User: The target is a sigma-70 family RNA polymerase sigma factor from an uncultured Bacteroides species.

Target sequence: MINLILWRCTKKNLSYQDVEKEYEAADLQDFIDKLINELPLRCQEIFNMSRKQNLSYKEIAQSLQISEKTVENQINTALEYLKKNLLLLIAFM

Starting minibinder sequence: QSKKKMIIALANFLLNLIKNVKDDDDDDDDDDDDDDDILEEKKENDGDLQILNVAEEILIALKPKFERFGLKGLWKRIMKAVRKKKRKKRKKAQ

Predicted starting complex, target first:
């Protein structure tokens, strides 16, 4: 059962053969990027600053003029969303 | 098969996820150099521990897949790295 894959592919309007091919050849990074794009924009921004720019929570908080607790909460939100979806991916493997 | 490639990609993702969790692993073992490792870049907040907890939970779920494809050695190496970083973060937090 590949409900997670089918759910993702319905947004692309792909043929059934393209669905299987995309999943088998799919870059895990592309899957993760799509997951991050589903988060609220502020959450995406904070997660990308931490993961892609290697900024500390303190540096992110200073740059965005928000508390470090807020940064931590947004990172945790992104991490939990990724965890849930990756656990589902693993379960369907 | 393509499932093995996905398992390896997940392993690389987890390694990349934990690499930014600083434990000052570039210089020291578990000796008494903790004072040299207390640089402020660690931040010592619970965010780093959450990253490690997420990585561990995903690794636990991956264990049967790693075993099925003959990758148990790789799984053990990654899990050891995660747990070592968690142990260091717990010592500092307490």
């Amino acid at each position: 059962m590949i409900n997670l894959i089918l759910w993702r592919c319905t947004k692309k309007n792909l043929s059934y053969q393209d669905v299987e091919k995309e999943y088998e050849a799919a870059d895990l990074q592309d899957f993760i990027d799509k997951l991050i794009n589903e988060l609220p924009l502020r959450c995406q921004e904070i997660f990308n600053m931490s993961r892609k720019q290697n900024l500390s929570y303190k540096e992110i908080a200073q740059s965005l003029q928000i508390s470090e607790k807020t940064v931590e909460n947004q990172i945790n939100t992104a991490l939990e969303y990724l965890k849930k979806n990756l656990l589902l991916l693993i379960a369907f493997m | 098969q393509s499932k093995k490639k996905m398992i390896i990609a997940l392993a690389n993702f987890l390694l990349n996820l934990i690499k930014n969790v600083k434990d000052d692993d570039d210089d020291d073992d578990d000796d008494d150099d903790d004072d040299d490792d207390i640089l402020e870049e660690k931040k010592e907040n619970d965010g780093d521990l959450q990253i490690l907890n997420v990585a561990e939970e995903i690794l636990i779920a991956l264990k049967p897949k790693f075993e099925r494809f003959g990758l148990k050695g790789l799984w053990k190496r990654i899990m050891k790295a995660v747990r070592k970083k968690k142990r260091k973060k717990r010592k500092k937090a307490q």

Advisor: Every structure and effect on binding described here is computed, not measured in an experiment.

User: The first mutant swaps the binder's Leu10 to Met and Asp46 to Glu. Leu10 rests against the target's Leu28 and Met93, while Asp46 grazes its Glu72. Is this bad news for binding?

Advisor: Neither good nor bad, by prediction, so the starting design remains the running best. Met10 meets the target's Leu28, Leu86 and Ile90, apparently trading one hydrophobic fit for another. Glu46 keeps a negative charge near the target's Glu72.

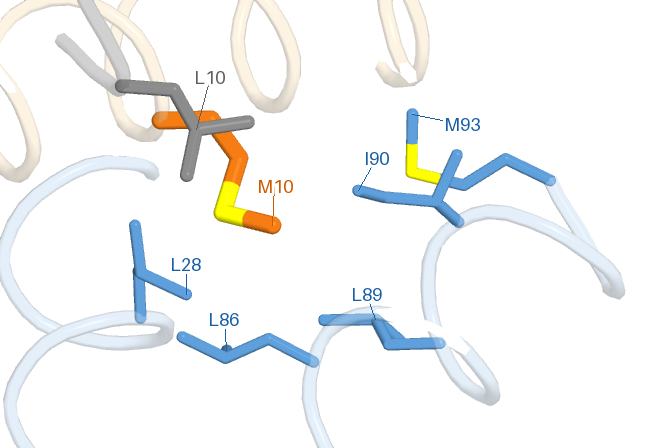
Leu10 to Met near the target's Leu28, Leu86, Ile90 and Met93, with the old side chain gray, the new one orange and target residues blue. Throughout, dashed lines are the polar contacts of just the one model drawn; the discussion ignores those that don't recur across predictions.

User: Tell me whether Phe13 to Met with Ile51 to Val affects binding. Phe13 lies against the target's Ile32 and Leu86, and Ile51 against its Leu79.

Advisor: It seems to: predicted binding weakens. Both replacements keep those partners, and Met13 adds the target's Leu28, but the binder shifts and loses hydrogen bonds to the target's Arg51, Asn54 and Glu80. Smaller side chains may seat the helices less well, though either swap could be responsible.

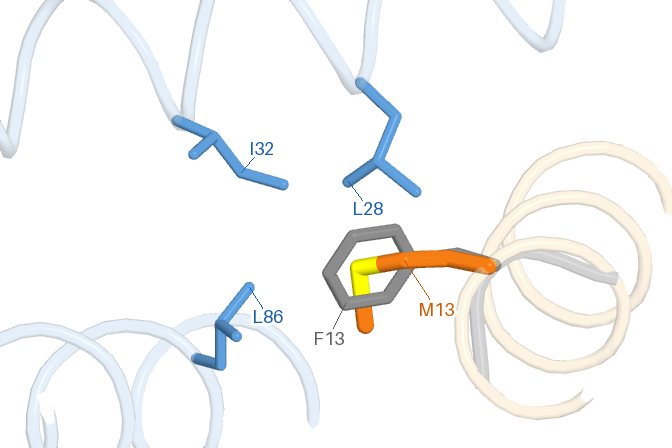
Phe13 to Met by the target's Leu28, Ile32 and Leu86, with the old binder overlaid on the new pose.

User: Which way does binding move with Glu41 to Arg, Gln50 to Phe and Leu62 to Ala? Glu41 has no lasting contact, Gln50 touches the target's Asn76 and hydrogen-bonds to its Glu80, and Leu62 meets its Ile90.

Advisor: Upward: predicted binding improves, making this the running best. Phe50 spreads across the target's Asn76, Leu79 and Glu80, Ala62 still reaches its Ile90, and Arg41 finds no steady partner. The ring's broader nonpolar surface may help, but no swap can be credited alone.

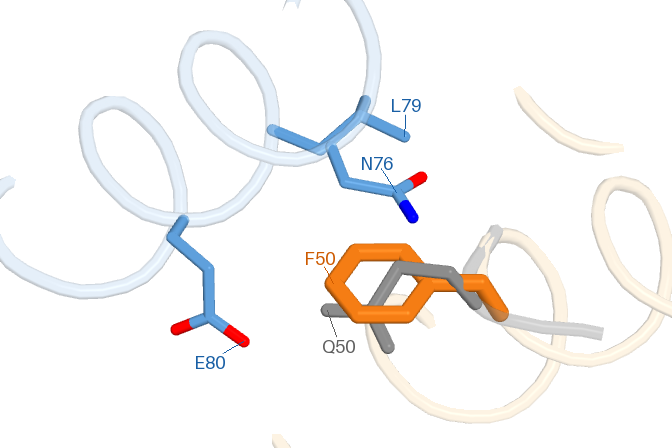
Gln50 to Phe beside the target's Asn76, Leu79 and Glu80.

User: I'm tempted to drop Ser2 to Pro, Ala9 to Gly and Phe50 to Lys. Ser2 touches the target's Glu24, Ala9 its Ala25 and Leu28, and Phe50 the patch just described. Would I miss a better binder?

Advisor: No, it is predicted to bind about the same. Pro2 keeps its predecessor's contact, and Gly9 only brushes the target's Leu28. Lys50 leaves the target's Leu79 but forms a salt bridge with its Glu80, which may offset the lost packing.

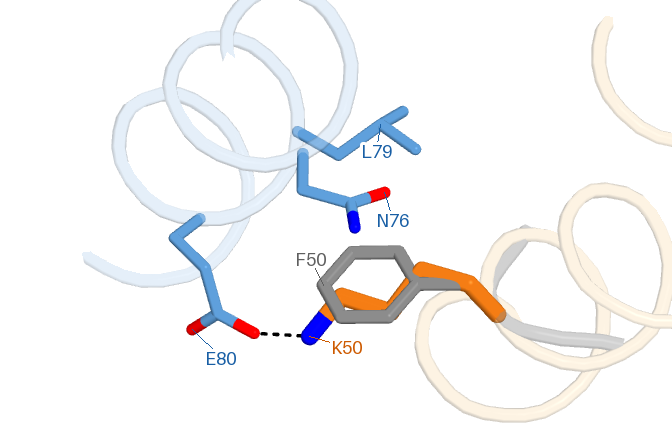
Phe50 to Lys beside the target's Asn76, Leu79 and Glu80.

User: How does Ser2 to Pro with Lys43 to Ile stack up against the running best? Ser2 touches the target's Glu24, and Lys43 hardly reaches its Glu68.

Advisor: Ahead of it in predicted binding, so both swaps carry forward. Pro2 has no steady contact, while Ile43 settles against the target's Glu68 and Glu72. Even charged residues have nonpolar stems, which a compact hydrophobic side chain can cover. That makes Ile43 the likelier contributor, though it is not tested alone.

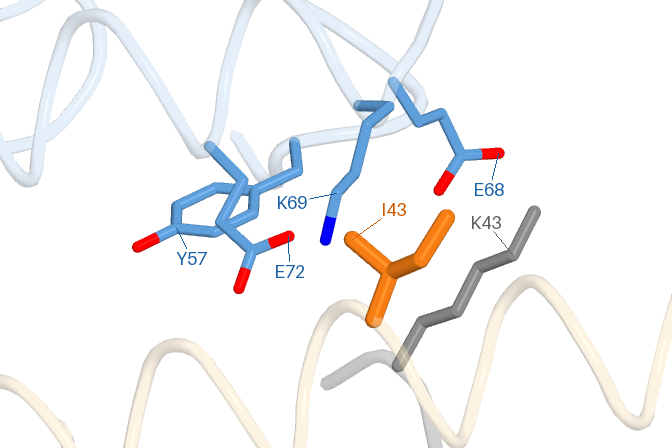
Lys43 to Ile among the target's Tyr57, Glu68, Lys69 and Glu72.

User: Is Glu40 to Ser with Glu44 to Gln bad news? Glu40 forms a salt bridge with the target's Lys58 but sits close to its Glu68. Glu44 skims its Ser56 and Tyr57.

Advisor: No, the prediction is good news, and this becomes the running best. Ser40 hydrogen-bonds to the target's Glu68, while Gln44 leans on its Tyr57 and hydrogen-bonds to that residue's backbone. Relieving repulsion between acids and adding these bonds plausibly outweighs the lost salt bridge.

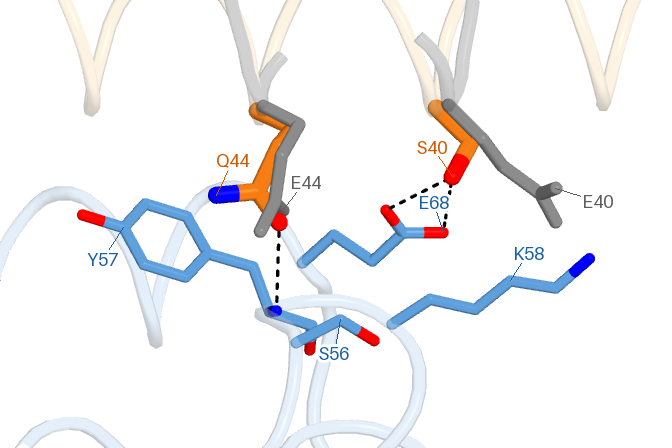
Glu40 to Ser and Glu44 to Gln near the target's Ser56, Tyr57, Lys58 and Glu68.

User: Tell me whether Ile7 to Val, Asn16 to Asp and Asn20 to Gln affect binding. Ile7 rests on the target's Met93, Asn16 has a backbone hydrogen bond with its Arg51, and Asn20 hydrogen-bonds to its Asn54.

Advisor: They don't appear to in the model. Val7 nearly loses contact and Asp16 has no steady partner, but Gln20 hydrogen-bonds to the target's Ser50 and lies against its Arg51. The gains and losses may cancel.

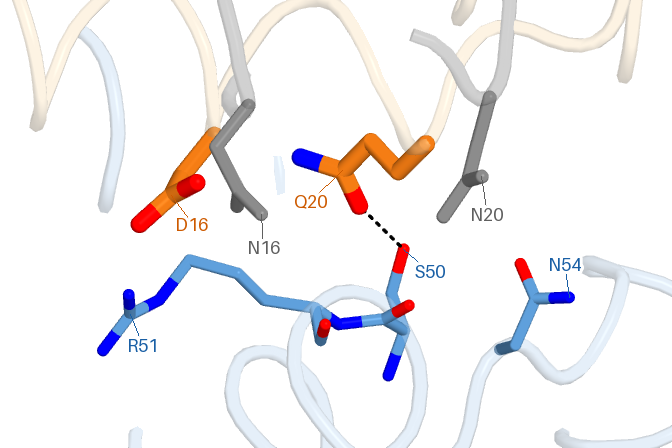
Asn20 to Gln and Asn16 to Asp near the target's Ser50, Arg51 and Asn54.

User: For Ala9 to Ile with Ile43 to Trp, what is the direction of any change? Ala9 touches the target's Leu28, and Ile43 now sits against its Glu68, Lys69 and Glu72.

Advisor: Downward: predicted binding deteriorates. Ile9 adds the target's Ala25, and Trp43 keeps the same neighbors, so the contacts don't explain the decline. One or both larger side chains may fit awkwardly.

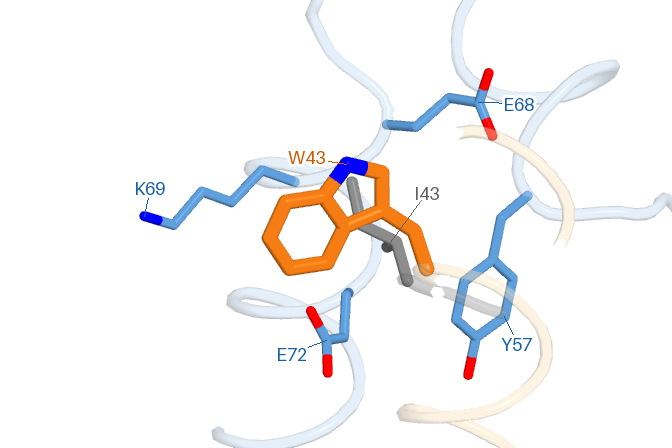
Ile43 to Trp among the target's Tyr57, Glu68, Lys69 and Glu72.

User: Would dropping Ile38 to Arg, Leu49 to Ile and Arg83 to Leu mean missing a better binder? None of these binder residues has a lasting target contact.

Advisor: No, expected binding is about the same. The replacements make no lasting contacts either, which probably explains why even changes of charge matter little here.

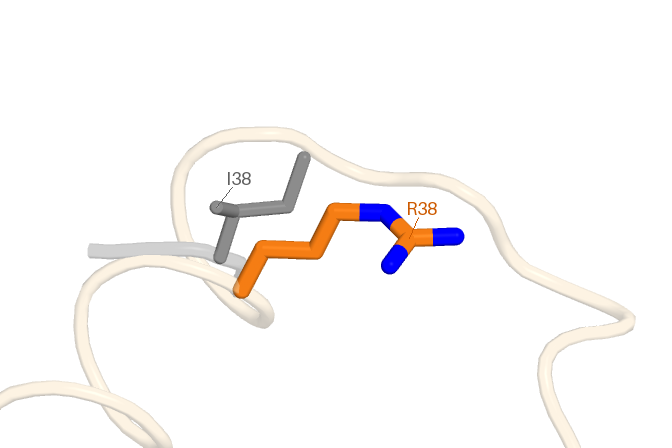
Ile38 to Arg, with no target residue close enough to draw.

User: How does Asn20 to Gln with Ile60 to Leu compare with the running best? Asn20 hydrogen-bonds to the target's Asn54, and Ile60 has no steady partner.

Advisor: Roughly level in the prediction. Leu60 also stays out of contact, while the longer Gln20 hydrogen-bonds to the target's Ser50 and Arg51 instead. Those bonds seem to substitute for the old one without adding strength.

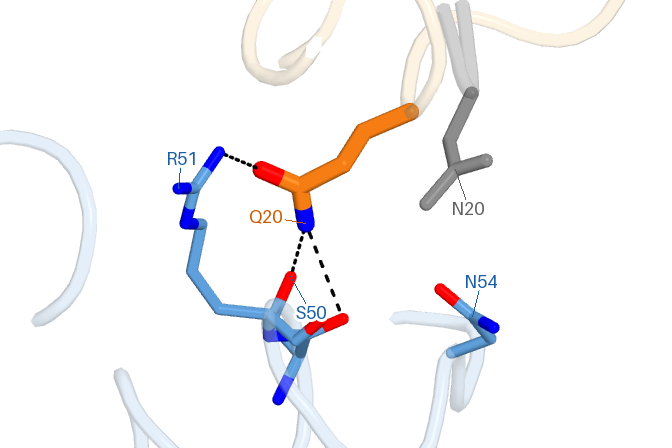
Asn20 to Gln near the target's Ser50, Arg51 and Asn54.

User: Is it bad news to pair Leu17 to Met with Asn20 to Gln? Leu17 has a backbone hydrogen bond with the target's Arg51, next to Asn20's bond to its Asn54.

Advisor: Neither good nor bad for predicted binding. Met17 only grazes the target's Arg51, but Gln20 hydrogen-bonds to both its side chain and its backbone, perhaps compensating.

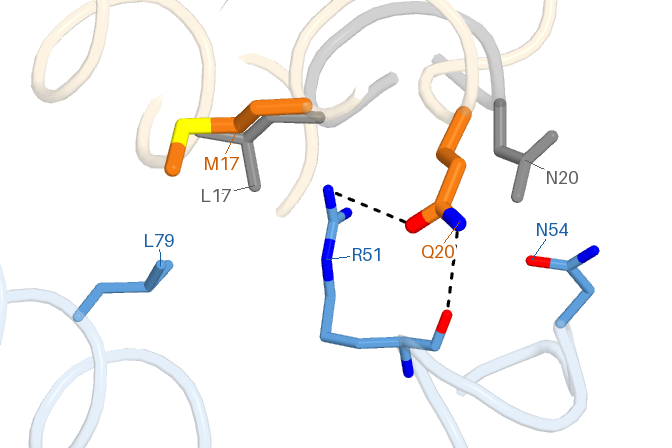
Asn20 to Gln and Leu17 to Met near the target's Arg51, Asn54 and Leu79.

User: Tell me whether Met6 to Ile, Asn20 to Phe and Phe50 to Tyr affect binding. Met6 touches the target's Met93, Asn20 bonds to its Asn54, and Phe50 covers its Asn76, Leu79 and Glu80.

Advisor: Computed binding doesn't appear to change. Ile6 keeps the same partner, and Phe20 trades the hydrogen bond for packing against the target's Arg51 and Asn54. Tyr50 preserves the ring's contacts and hydrogen-bonds to the target's Glu80. An exposed hydrogen bond competes with water, so it may add little.

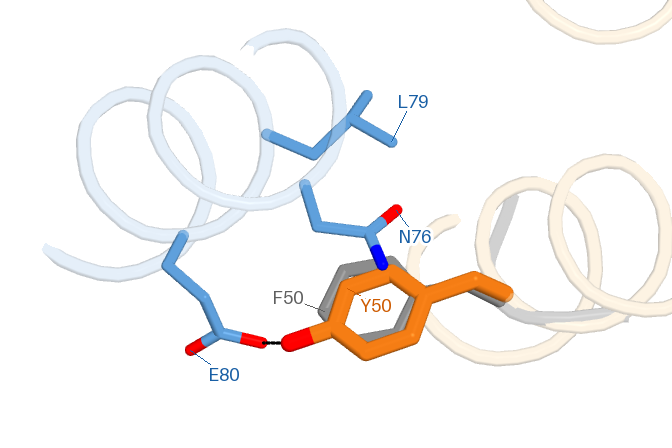
Phe50 to Tyr beside the target's Asn76, Leu79 and Glu80.

User: Which way do Asn16 to Gln, Phe50 to Gln and Ile58 to Leu move binding? Asn16 bonds with the target's Arg51, Phe50 covers the patch around its Leu79, and Ile58 rests on its Lys83.

Advisor: Neither way, by prediction. Gln16 just brushes the target's Arg51, Gln50 gives up its Leu79 but hydrogen-bonds to its Glu80, and Leu58 moves onto its Leu86, Leu87 and Ile90. That hydrophobic contact might offset losing the ring, or the ring may simply be dispensable.

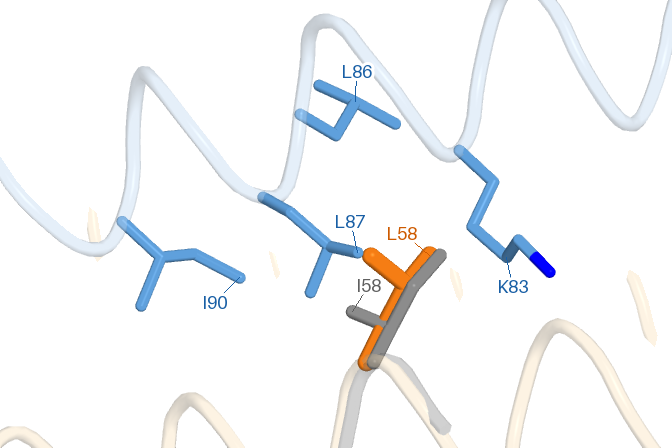
Ile58 to Leu near the target's Lys83, Leu86, Leu87 and Ile90.

User: I'm tempted to drop Leu17 to Met with Ile18 to Val. Leu17 has its backbone bond with the target's Arg51, and Ile18 has no steady contact. Would I miss a better binder?

Advisor: No, modelled binding is much the same. Met17 keeps the bond this time, consistent with a backbone interaction tolerating different side chains, and Val18 remains unengaged. The binder's Asn20 switches from the target's Asn54 to the backbone of its Arg51.

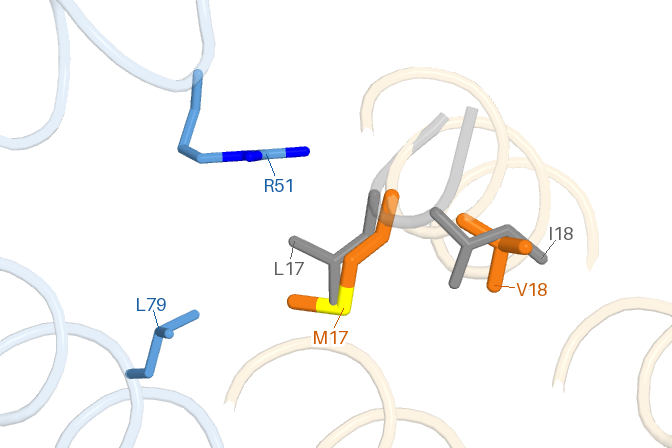
Leu17 to Met and Ile18 to Val near the target's Arg51 and Leu79.

User: How does Lys3 to Met with Ile18 to Val stack up? Lys3 lies against the target's Met93, and Ile18 has no lasting partner.

Advisor: Roughly level with the running best in predicted binding. Val18 again makes no steady contact, and Met3 rests on the target's Met93 too, suggesting that this contact needs a carbon chain more than a charge.

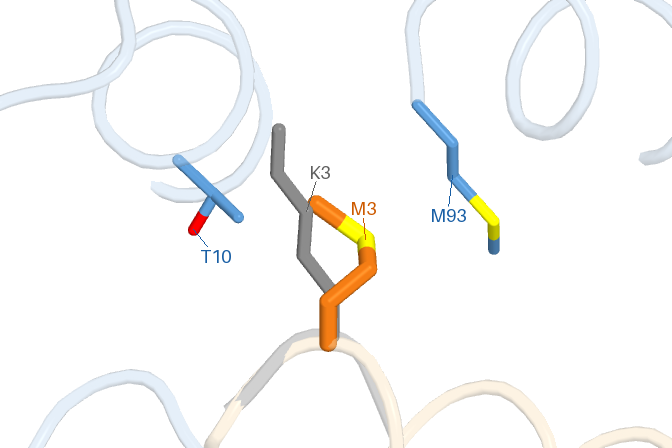
Lys3 to Met near the target's Thr10 and Met93, with the old binder overlaid on the new pose.

User: Are Phe13 to Asp, Ile43 to Glu and Ala61 to Pro bad news? Phe13 sits on the target's Ile32 and Leu86, Ile43 on its Glu68, Lys69 and Glu72, and Ala61 skims its Leu87 and Ile90.

Advisor: Yes, predicted binding is far weaker. Asp13 puts a charge against the target's hydrophobic Leu28 and Ile32. Glu43 leaves its patch, perhaps repelled by the acids there, and Pro61 touches the target's Leu87 but may distort its own helix. The binder shifts, losing Asp37's salt bridge to the target's Lys58 and the hydrogen bonds from Ser40 and Gln44. Any of the swaps could contribute.

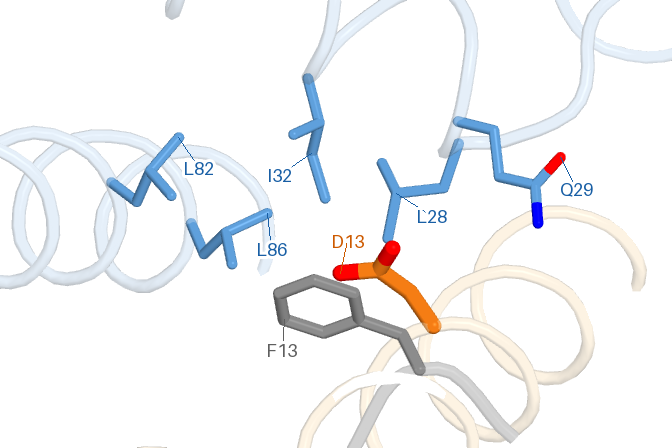
Phe13 to Asp among the target's Leu28, Gln29, Ile32, Leu82 and Leu86.

User: Tell me whether Asn20 to Gln with Ile38 to Lys affects binding. Asn20 bonds to the target's Asn54, and Ile38 has no steady contact.

Advisor: It doesn't appear to in the prediction. Gln20 hydrogen-bonds to the target's Ser50 and leans on its Arg51, apparently another even exchange, while Lys38 finds no partner.

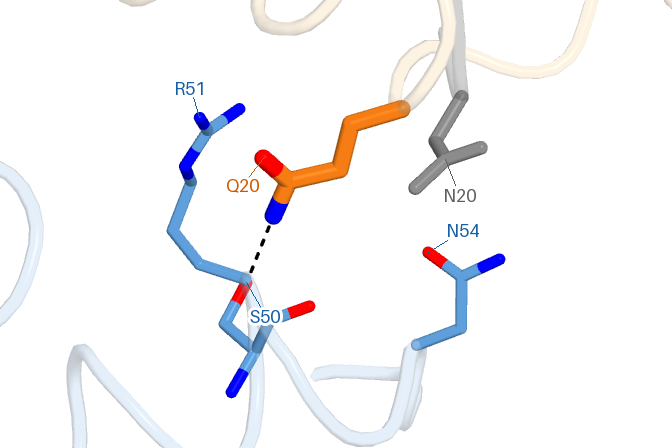
Asn20 to Gln near the target's Ser50, Arg51 and Asn54.

User: Which design comes out best overall?

Advisor: The one carrying Ser2 to Pro, Glu40 to Ser, Glu41 to Arg, Lys43 to Ile, Glu44 to Gln, Gln50 to Phe and Leu62 to Ala. It is predicted to bind far better than the start, with a confidently modelled interface.

Its sequence: QPKKKMIIALANFLLNLIKNVKDDDDDDDDDDDDDDDILSRKIQNDGDLFILNVAEEILIAAKPKFERFGLKGLWKRIMKAVRKKKRKKRKKAQ

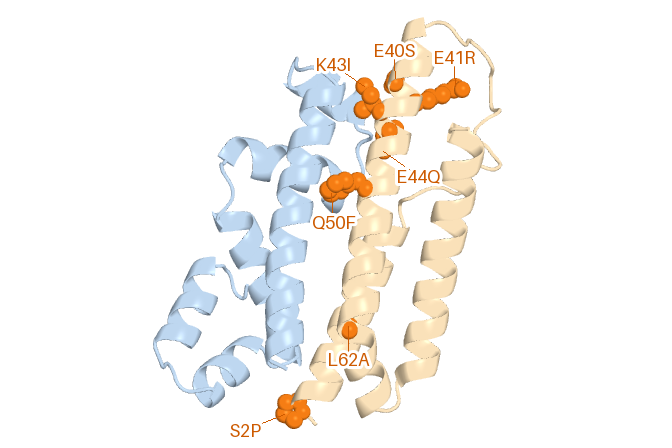
The whole final complex, with the target pale blue, the binder pale orange and side chains that differ from the start as orange spheres.

User: What does this target want from a binder?

Advisor: The predictions favor hydrophobic packing along two binder helices. On the first, Phe13 covers the target's Ile32 and Leu86, Ala9 its Leu28, Leu10 its Ile90, and positions 3, 6 and 7 its Met93. On the second, Ile51 meets the target's Leu79, Val54 and Ile58 its Lys83, and Ala62 and Lys65 its Ile90.

Around the target's Tyr57, Glu68 and Glu72, they favor a compact hydrophobe at binder position 43 and neutral hydrogen-bonding side chains at 40 and 44. The binder's Asp37 and Glu57 supply salt bridges to the target's Lys58 and Lys83. Binder position 50 accepts a ring or a long polar side chain able to reach the target's Glu80, and position 20 tolerates Asn, Gln or Phe.

The predictions argue against acids beside the target's Glu68, a charge at 13 and proline at 61. They also caution against trimming 13 and 51 or enlarging 9 and 43. Because these swaps come in combinations, each individual preference remains an inference.